# Mutating a minibinder against a bacterial DUF1697 protein

The target is a bacterial DUF1697 domain-containing protein.

Target sequence: MSRYISILRGINVSGQKKIVMKELKSLYESLGFENVVTYIQSGNVIFDSVIENVENIQRTIADAIKTKYDFEVPVDVRTSNQFKQVLACLPFDEVNLEADGTKMLVTFLTQQPQNDAFDSLMEYVNEPEKLVLGDKCIYLHCPNGYGKTKLSNVFIEKKLNVLATTRNLKSVNKLCELAN

Starting binder, the first reference: GRRLRRELEDLVEKFGLEDEYDALTRREKRRLLREFREFRERRERLAREVGETMEEAFSQEVFENWFEDVLASL

Predicted complex (target, then binder):
Amino acid sequence: MSRYISILRGINVSGQKKIVMKELKSLYESLGFENVVTYIQSGNVIFDSVIENVENIQRTIADAIKTKYDFEVPVDVRTSNQFKQVLACLPFDEVNLEADGTKMLVTFLTQQPQNDAFDSLMEYVNEPEKLVLGDKCIYLHCPNGYGKTKLSNVFIEKKLNVLATTRNLKSVNKLCELAN
Amino acid sequence: GRRLRRELEDLVEKFGLEDEYDALTRREKRRLLREFREFRERRERLAREVGETMEEAFSQEVFENWFEDVLASL
């Protein structure tokens, strides 16, 4: 049995796609996942599964949400080790979690983007912002705050023609801690 | 003013941030409200530039990250 982290894209938006976290936990348990922990209202879930195929787990969760709630939610699933590797490969120097935790972010991608699409996205990166491509993810550093960037989750999705889910460094770090 | 505060509080409720918001002092809430005005104006401008709807511009990821960022500076 391996440990996984799933992150949900865009639940509880504009009074739509409402999912109560207690109900989400119960849904995961009904799918046979064990030791289920939800973190924050954005739908981050840590769980154990005997199923080891990530694509199957993603499909299982997405189908269950569609069946129960009658709307579609993109789901990104990674092993806890893969998630920790994302954090370990953070490409920025001298990170202070308290000072930088809301200004450094990870945009998780459903698939690796094409190189020309990523190059086009880079044209929108202006000092002092930094954007670095990782393994099915993008690392952002927004020193002036994420609220001031053009590089929103939706903008990245449009430019790269992929689905994406963005979490800040504080959340990624906390999920790694909870998955231990 | 009062319309702006209502908008802020609606988003706080929408994204489940009431505990963090309610823990703030009156002074801290006033600071947050001033920051929210600037945030809203910037997001509206950026949304027009990149062709986002207002719902996309004030997504959970964007609002939650901004909210945490301001709280860290209080």

All structures and binding changes described here are computational predictions, not experimental observations.

## 1. A72→D

Binder residue A72, in helix 5, makes no steady contact with the target. With aspartate in its place, the variant ranks about level with the reference, and alanine stays. D72 forms a salt bridge with target K170, but an ion pair at the edge of an interface may only repay the cost of displacing water.

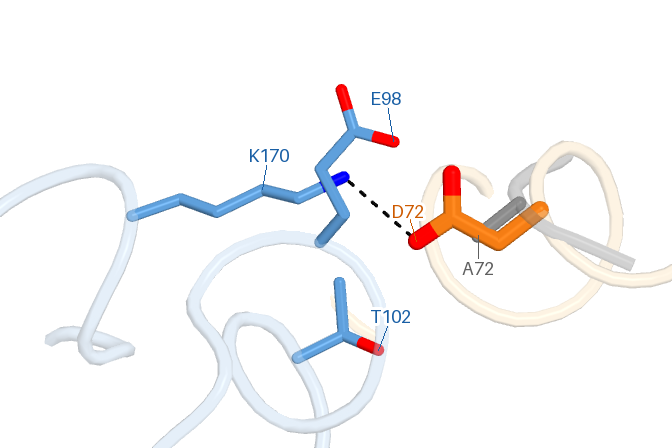
A72→D near target E98, T102 and K170, with the old side chain gray, the new one orange and target residues blue. In every panel, a dashed line is a polar contact in that particular model; the text counts only contacts that most of the models share.

## 2. L46→V

In binder helix 3, L46 rests against target K148 and K150. The valine variant ranks higher and becomes the reference.

V46 touches only K150. Elsewhere, binder E49 gains packing against K150, binder E61 gains packing and a hydrogen bond with target Y146, and binder E52 loses its hydrogen bond to target S152. The shorter side chain may let the binder settle into a better position.

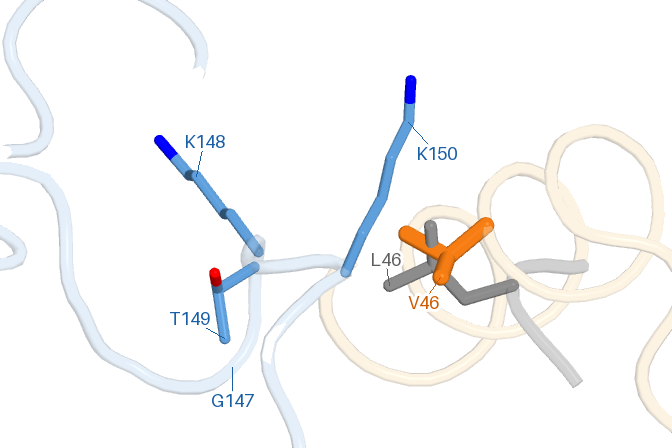
L46→V beside target G147, K148, T149 and K150.

## 3. E49→L

Binder E49, also in helix 3, lies against target K150 and forms a salt bridge with it. Leucine is predicted to be very harmful, leaving no reliable placement for the binder. It could cover the hydrocarbon part of a lysine but cannot pair with the charge, which suggests that the salt bridge matters.

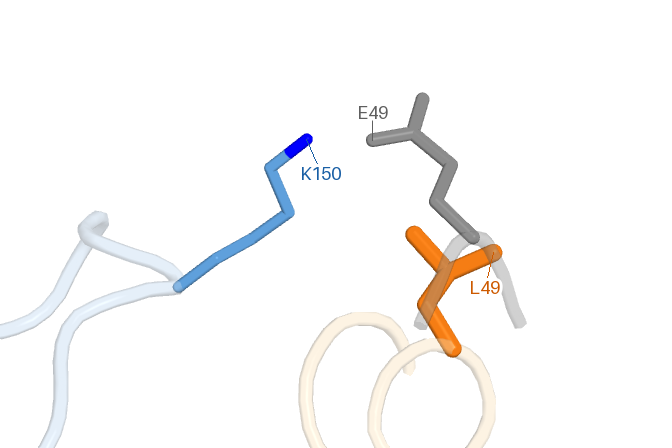
E49→L beside target K150.

## 4. D69→H

In binder helix 5, D69 touches and hydrogen-bonds to target T102 and forms a salt bridge with K103. The histidine variant ranks far lower, and its binding geometry is uncertain. A bulkier, mostly neutral ring probably cannot serve both partners as the small carboxylate does.

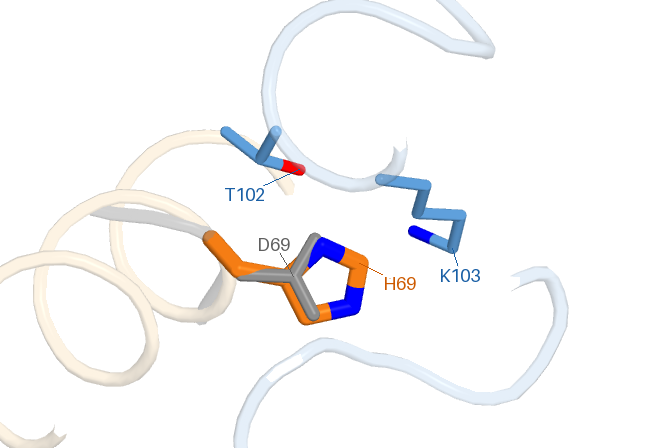
D69→H laid onto the reference pose, with target T102 and K103.

## 5. Q60→E

Binder Q60, in helix 5, contacts target V13. Glutamate has nearly the same shape, yet the variant ranks far lower and yields no dependable complex. The V13 contact alone does not explain this; one possibility is that a charge is costly so close to this target loop.

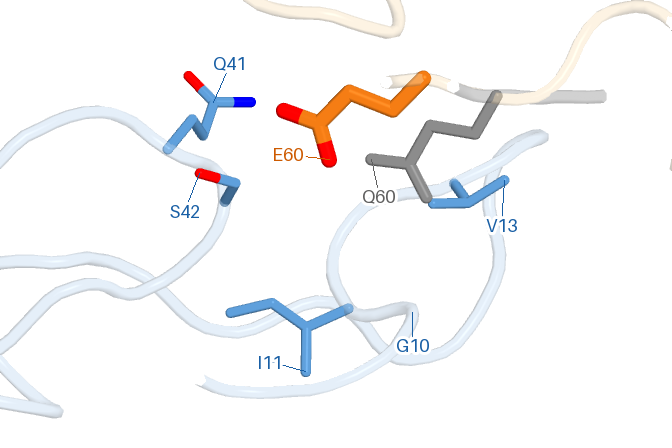
Q60→E with target G10, I11, V13, Q41 and S42.

## 6. E68→N

E68, in binder helix 5, leans on target T102 and hydrogen-bonds to N168. Mutation to asparagine is predicted to be very harmful, and the binder can no longer be placed with confidence. Asparagine can form hydrogen bonds, but it is uncharged and one carbon shorter, so it may not reach the same partners.

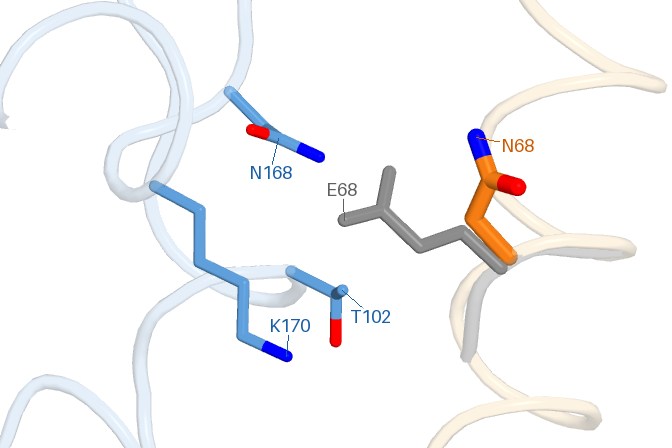
E68→N laid onto the reference pose, with target T102, N168 and K170.

## 7. V50→F

Binder V50, in helix 3, sits against target K150 and F155. Phenylalanine here ranks far below the reference. No trustworthy contacts emerge, but since both residues are hydrophobic, the likely problem is fitting a large ring into a space suited to valine.

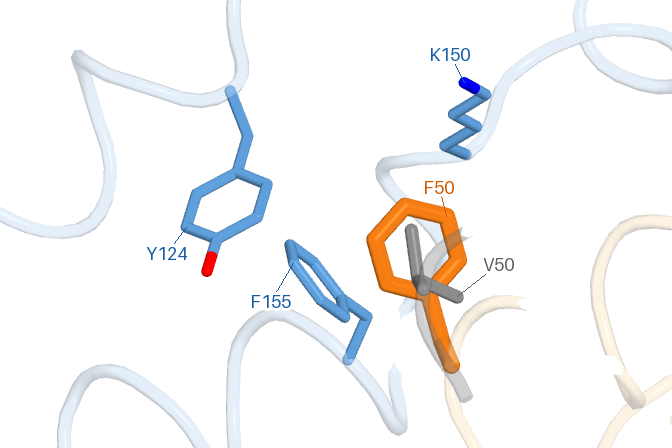
V50→F with target Y124, K150 and F155.

## 8. E61→A

From helix 5, binder E61 touches target Y146 and N153, hydrogen-bonding to Y146 and to the N153 backbone. Trimming it to alanine is predicted to be very harmful, and the complex becomes poorly defined. A methyl group can make neither hydrogen bond, which probably removes a polar anchor.

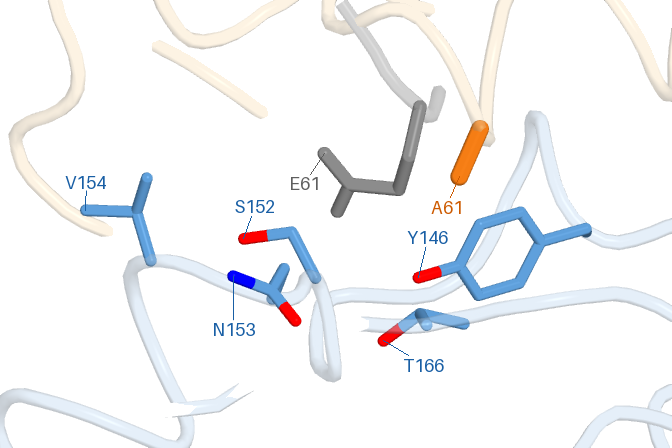
E61→A with target Y146, S152, N153, V154 and T166.

## 9. E68→M

Methionine now replaces binder E68, the partner of target T102 and N168. This variant also ranks far lower, with no convincing binding mode. Methionine offers length and asparagine offers polarity, yet neither suffices, so the position appears to need reach together with a polar or charged tip.

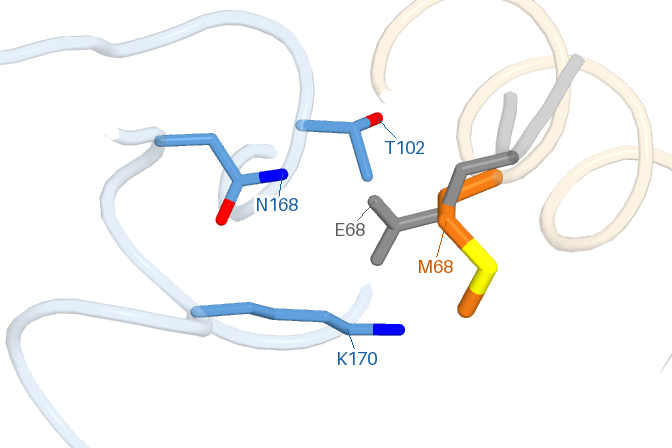
E68→M with target T102, N168 and K170.

## 10. E56→G

Binder E56, in helix 4, packs against target V154 and forms a salt bridge with K158. The glycine variant ranks far lower, and its position on the target is unresolved. Glycine removes the side chain behind both contacts, and its flexibility may also loosen the helix.

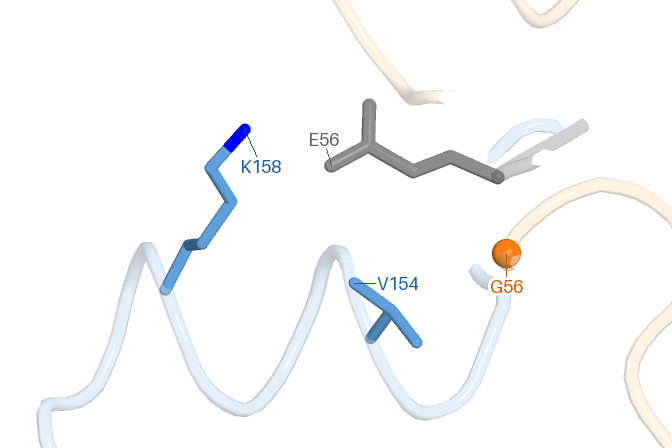
E56→G beside target V154 and K158.

## 11. N65→L

Binder N65, in helix 5, touches target T102 and Y146 and hydrogen-bonds to N168 and the T102 backbone. Leucine is predicted to be very helpful. The new reference carries L46→V and N65→L.

L65 nestles among target L105, Y146, T166 and N168. This partly hydrophobic patch seems to reward nonpolar packing more than the two hydrogen bonds given up.

Other contacts shift too. Binder V50 reaches target Y124, binder E52 regains target S152, and binder Q60 hydrogen-bonds to the backbone of target I11. Meanwhile, binder E49 loses its packing against target K150, and binder E61 loses its contacts with target Y146.

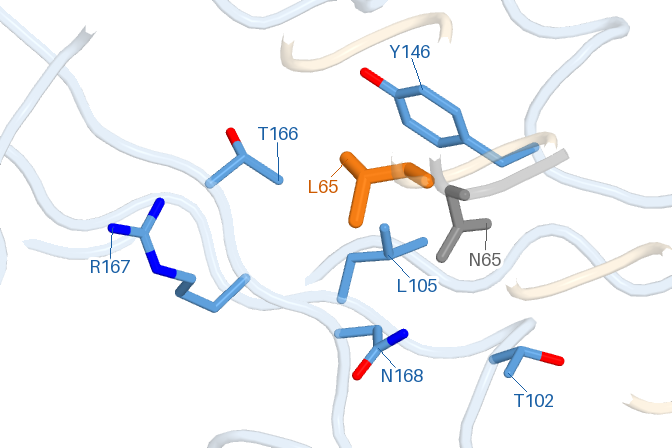
N65→L with target T102, L105, Y146, T166, R167 and N168.

## 12. E68→N alongside L65

In the new reference, binder E68 forms a salt bridge with target K170 as well as contacting T102 and N168. Asparagine ranks lower, though the drop is smaller than in variant 6.

N68 only grazes T102 and N168, and the bond from binder Q60 to target I11 disappears. This supports the idea that asparagine is too short. L65 may hold the complex together well enough to soften the loss.

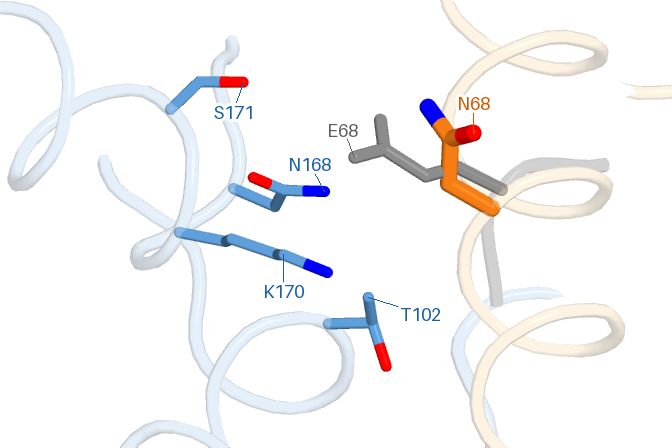
E68→N with target T102, N168, K170 and S171.

## 13. W66→L

Binder W66, in helix 5, makes only glancing contact with target Y146 and G147. Replacing it with leucine is predicted to be very harmful.

L66 brushes the same residues, so local contacts do not explain the result. Farther away, binder V50 loses target Y124 and K150, and binder Q60 loses target I11, although the backbone of binder G51 gains a hydrogen bond to target K158. The large indole may brace the binder's own helices in position.

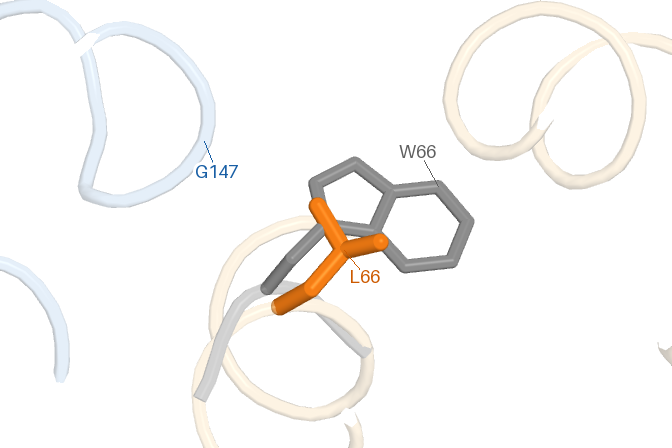
W66→L beside target G147.

## 14. K14→R

K14, in binder helix 1, touches target S14. Arginine is predicted to be harmless but brings no advantage, so the reference is unchanged. R14 keeps the S14 contact, while binder Q60 loses its bond to target I11. Either long, positive side chain seems adequate here.

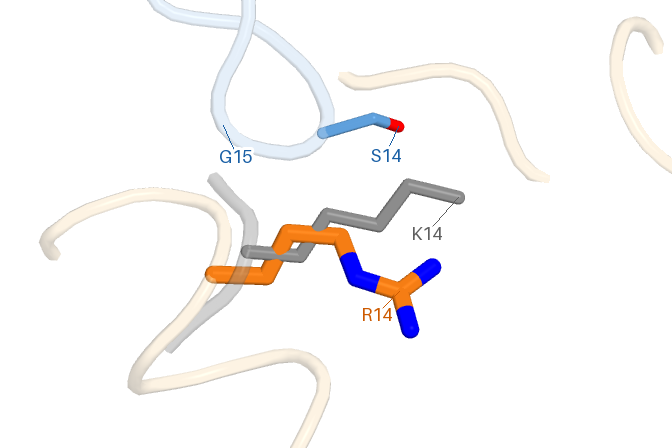
K14→R beside target S14 and G15.

## 15. E56→D

This mutation shortens binder E56, which contacts target V154 and pairs with K158. The variant ranks about the same and is not carried forward.

D56 still touches V154 but lacks the salt bridge, and binder F15 loses contact with target V13. The bridge thus looks dispensable in this reference. Glycine's penalty may have come more from lost packing or helix stability, although that variant lacked L65.

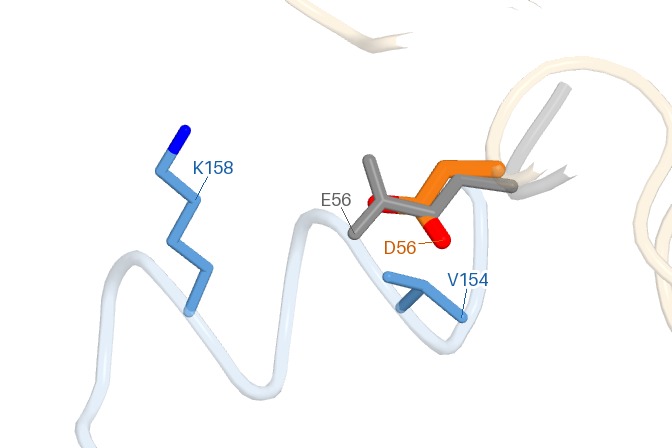
E56→D beside target V154 and K158.

## 16. Q60→I

Binder Q60 touches target V13 and hydrogen-bonds to the I11 backbone. Isoleucine leaves the ranking essentially unchanged, and glutamine is retained.

I60 lies against target V13 and S14, perhaps making up in packing for the missing hydrogen bond, and several other contacts rearrange. Since both neutral residues are tolerated, charge is a plausible cause of glutamate's penalty in the earlier reference.

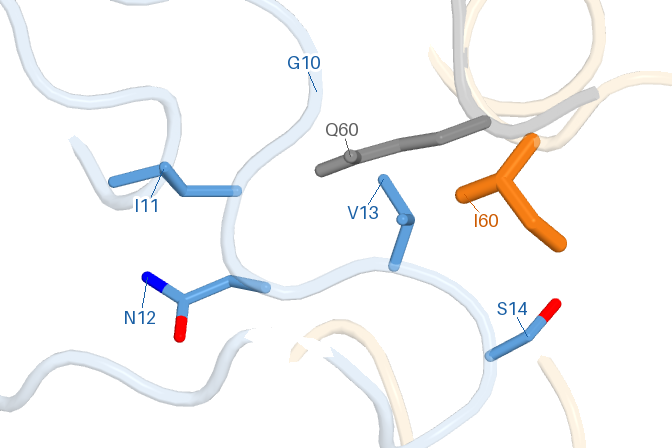
Q60→I with target G10, I11, N12, V13 and S14.

## 17. V50→D

Binder V50 now packs among target Y124, K150 and F155. An aspartate here is predicted to be harmful.

D50 forms a salt bridge with K150 but gives up the aromatic contacts. Binder V46 and E49 lose their hold on K150, and binder E52 loses its bond to target S152. The new charge apparently competes for an already paired lysine while sacrificing hydrophobic packing.

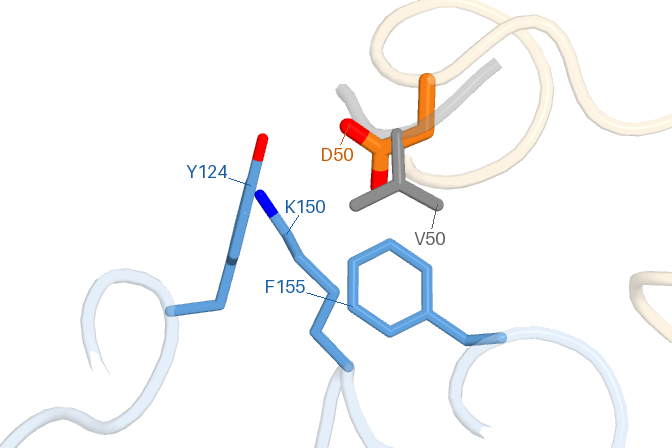
V50→D with target Y124, K150 and F155.

## 18. E52→L

Binder E52, in the loop between helices 3 and 4, hydrogen-bonds to target S152. The leucine variant ranks higher and becomes the reference.

L52 packs against target F155 and K158. Covering the aromatic ring and the lysine's hydrocarbon stem probably extends the nonpolar patch around binder V50. The gain comes despite lost contacts from binder F15, Q60 and V62 to target V13, I11 and Y146, respectively.

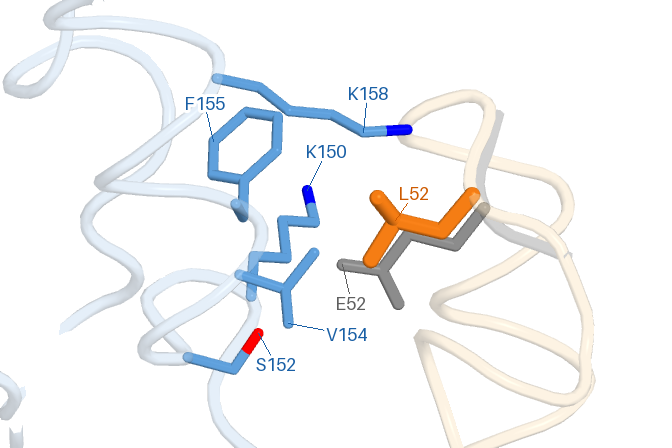
E52→L with target K150, S152, V154, F155 and K158.

## The final design and what the target favors

The best design carries L46→V, E52→L and N65→L. It ranks far higher than the start, and its interface is predicted with confidence.

Final sequence: GRRLRRELEDLVEKFGLEDEYDALTRREKRRLLREFREFRERRERVAREVGLTMEEAFSQEVFELWFEDVLASL

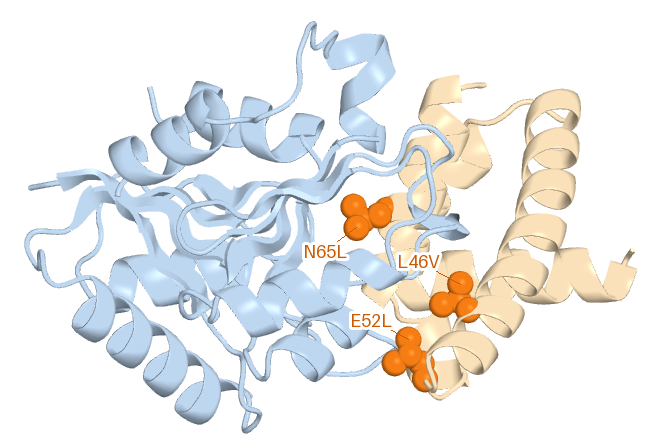
The final complex, with the target pale blue, the binder pale orange and the side chains that differ from the start as orange spheres.

The predictions favor aliphatic side chains on two target patches. Binder L65, the source of the largest gain, covers target L105, Y146, T166 and N168. Binder V46, V50 and L52 together cover target Y124, K150, F155 and K158, with valine preferred at position 50 over a large ring or an acid.

Around these patches, they favor acidic binder residues that reach specific target partners: E49 for K150, E61 for Y146 and N153, E68 for T102 and N168, and D69 for T102 and K103. Binder W66 is worth keeping despite its modest target contact. There is more freedom at binder positions 14 (lysine or arginine), 56 (either acid), 60 (glutamine or isoleucine) and 72 (alanine or aspartate).

The predictions disfavor neutral replacements for the acidic anchors, glycine at 56, a negative charge at 60 and leucine at 66. They also give no reason to add a salt bridge for its own sake, especially where it displaces nonpolar packing.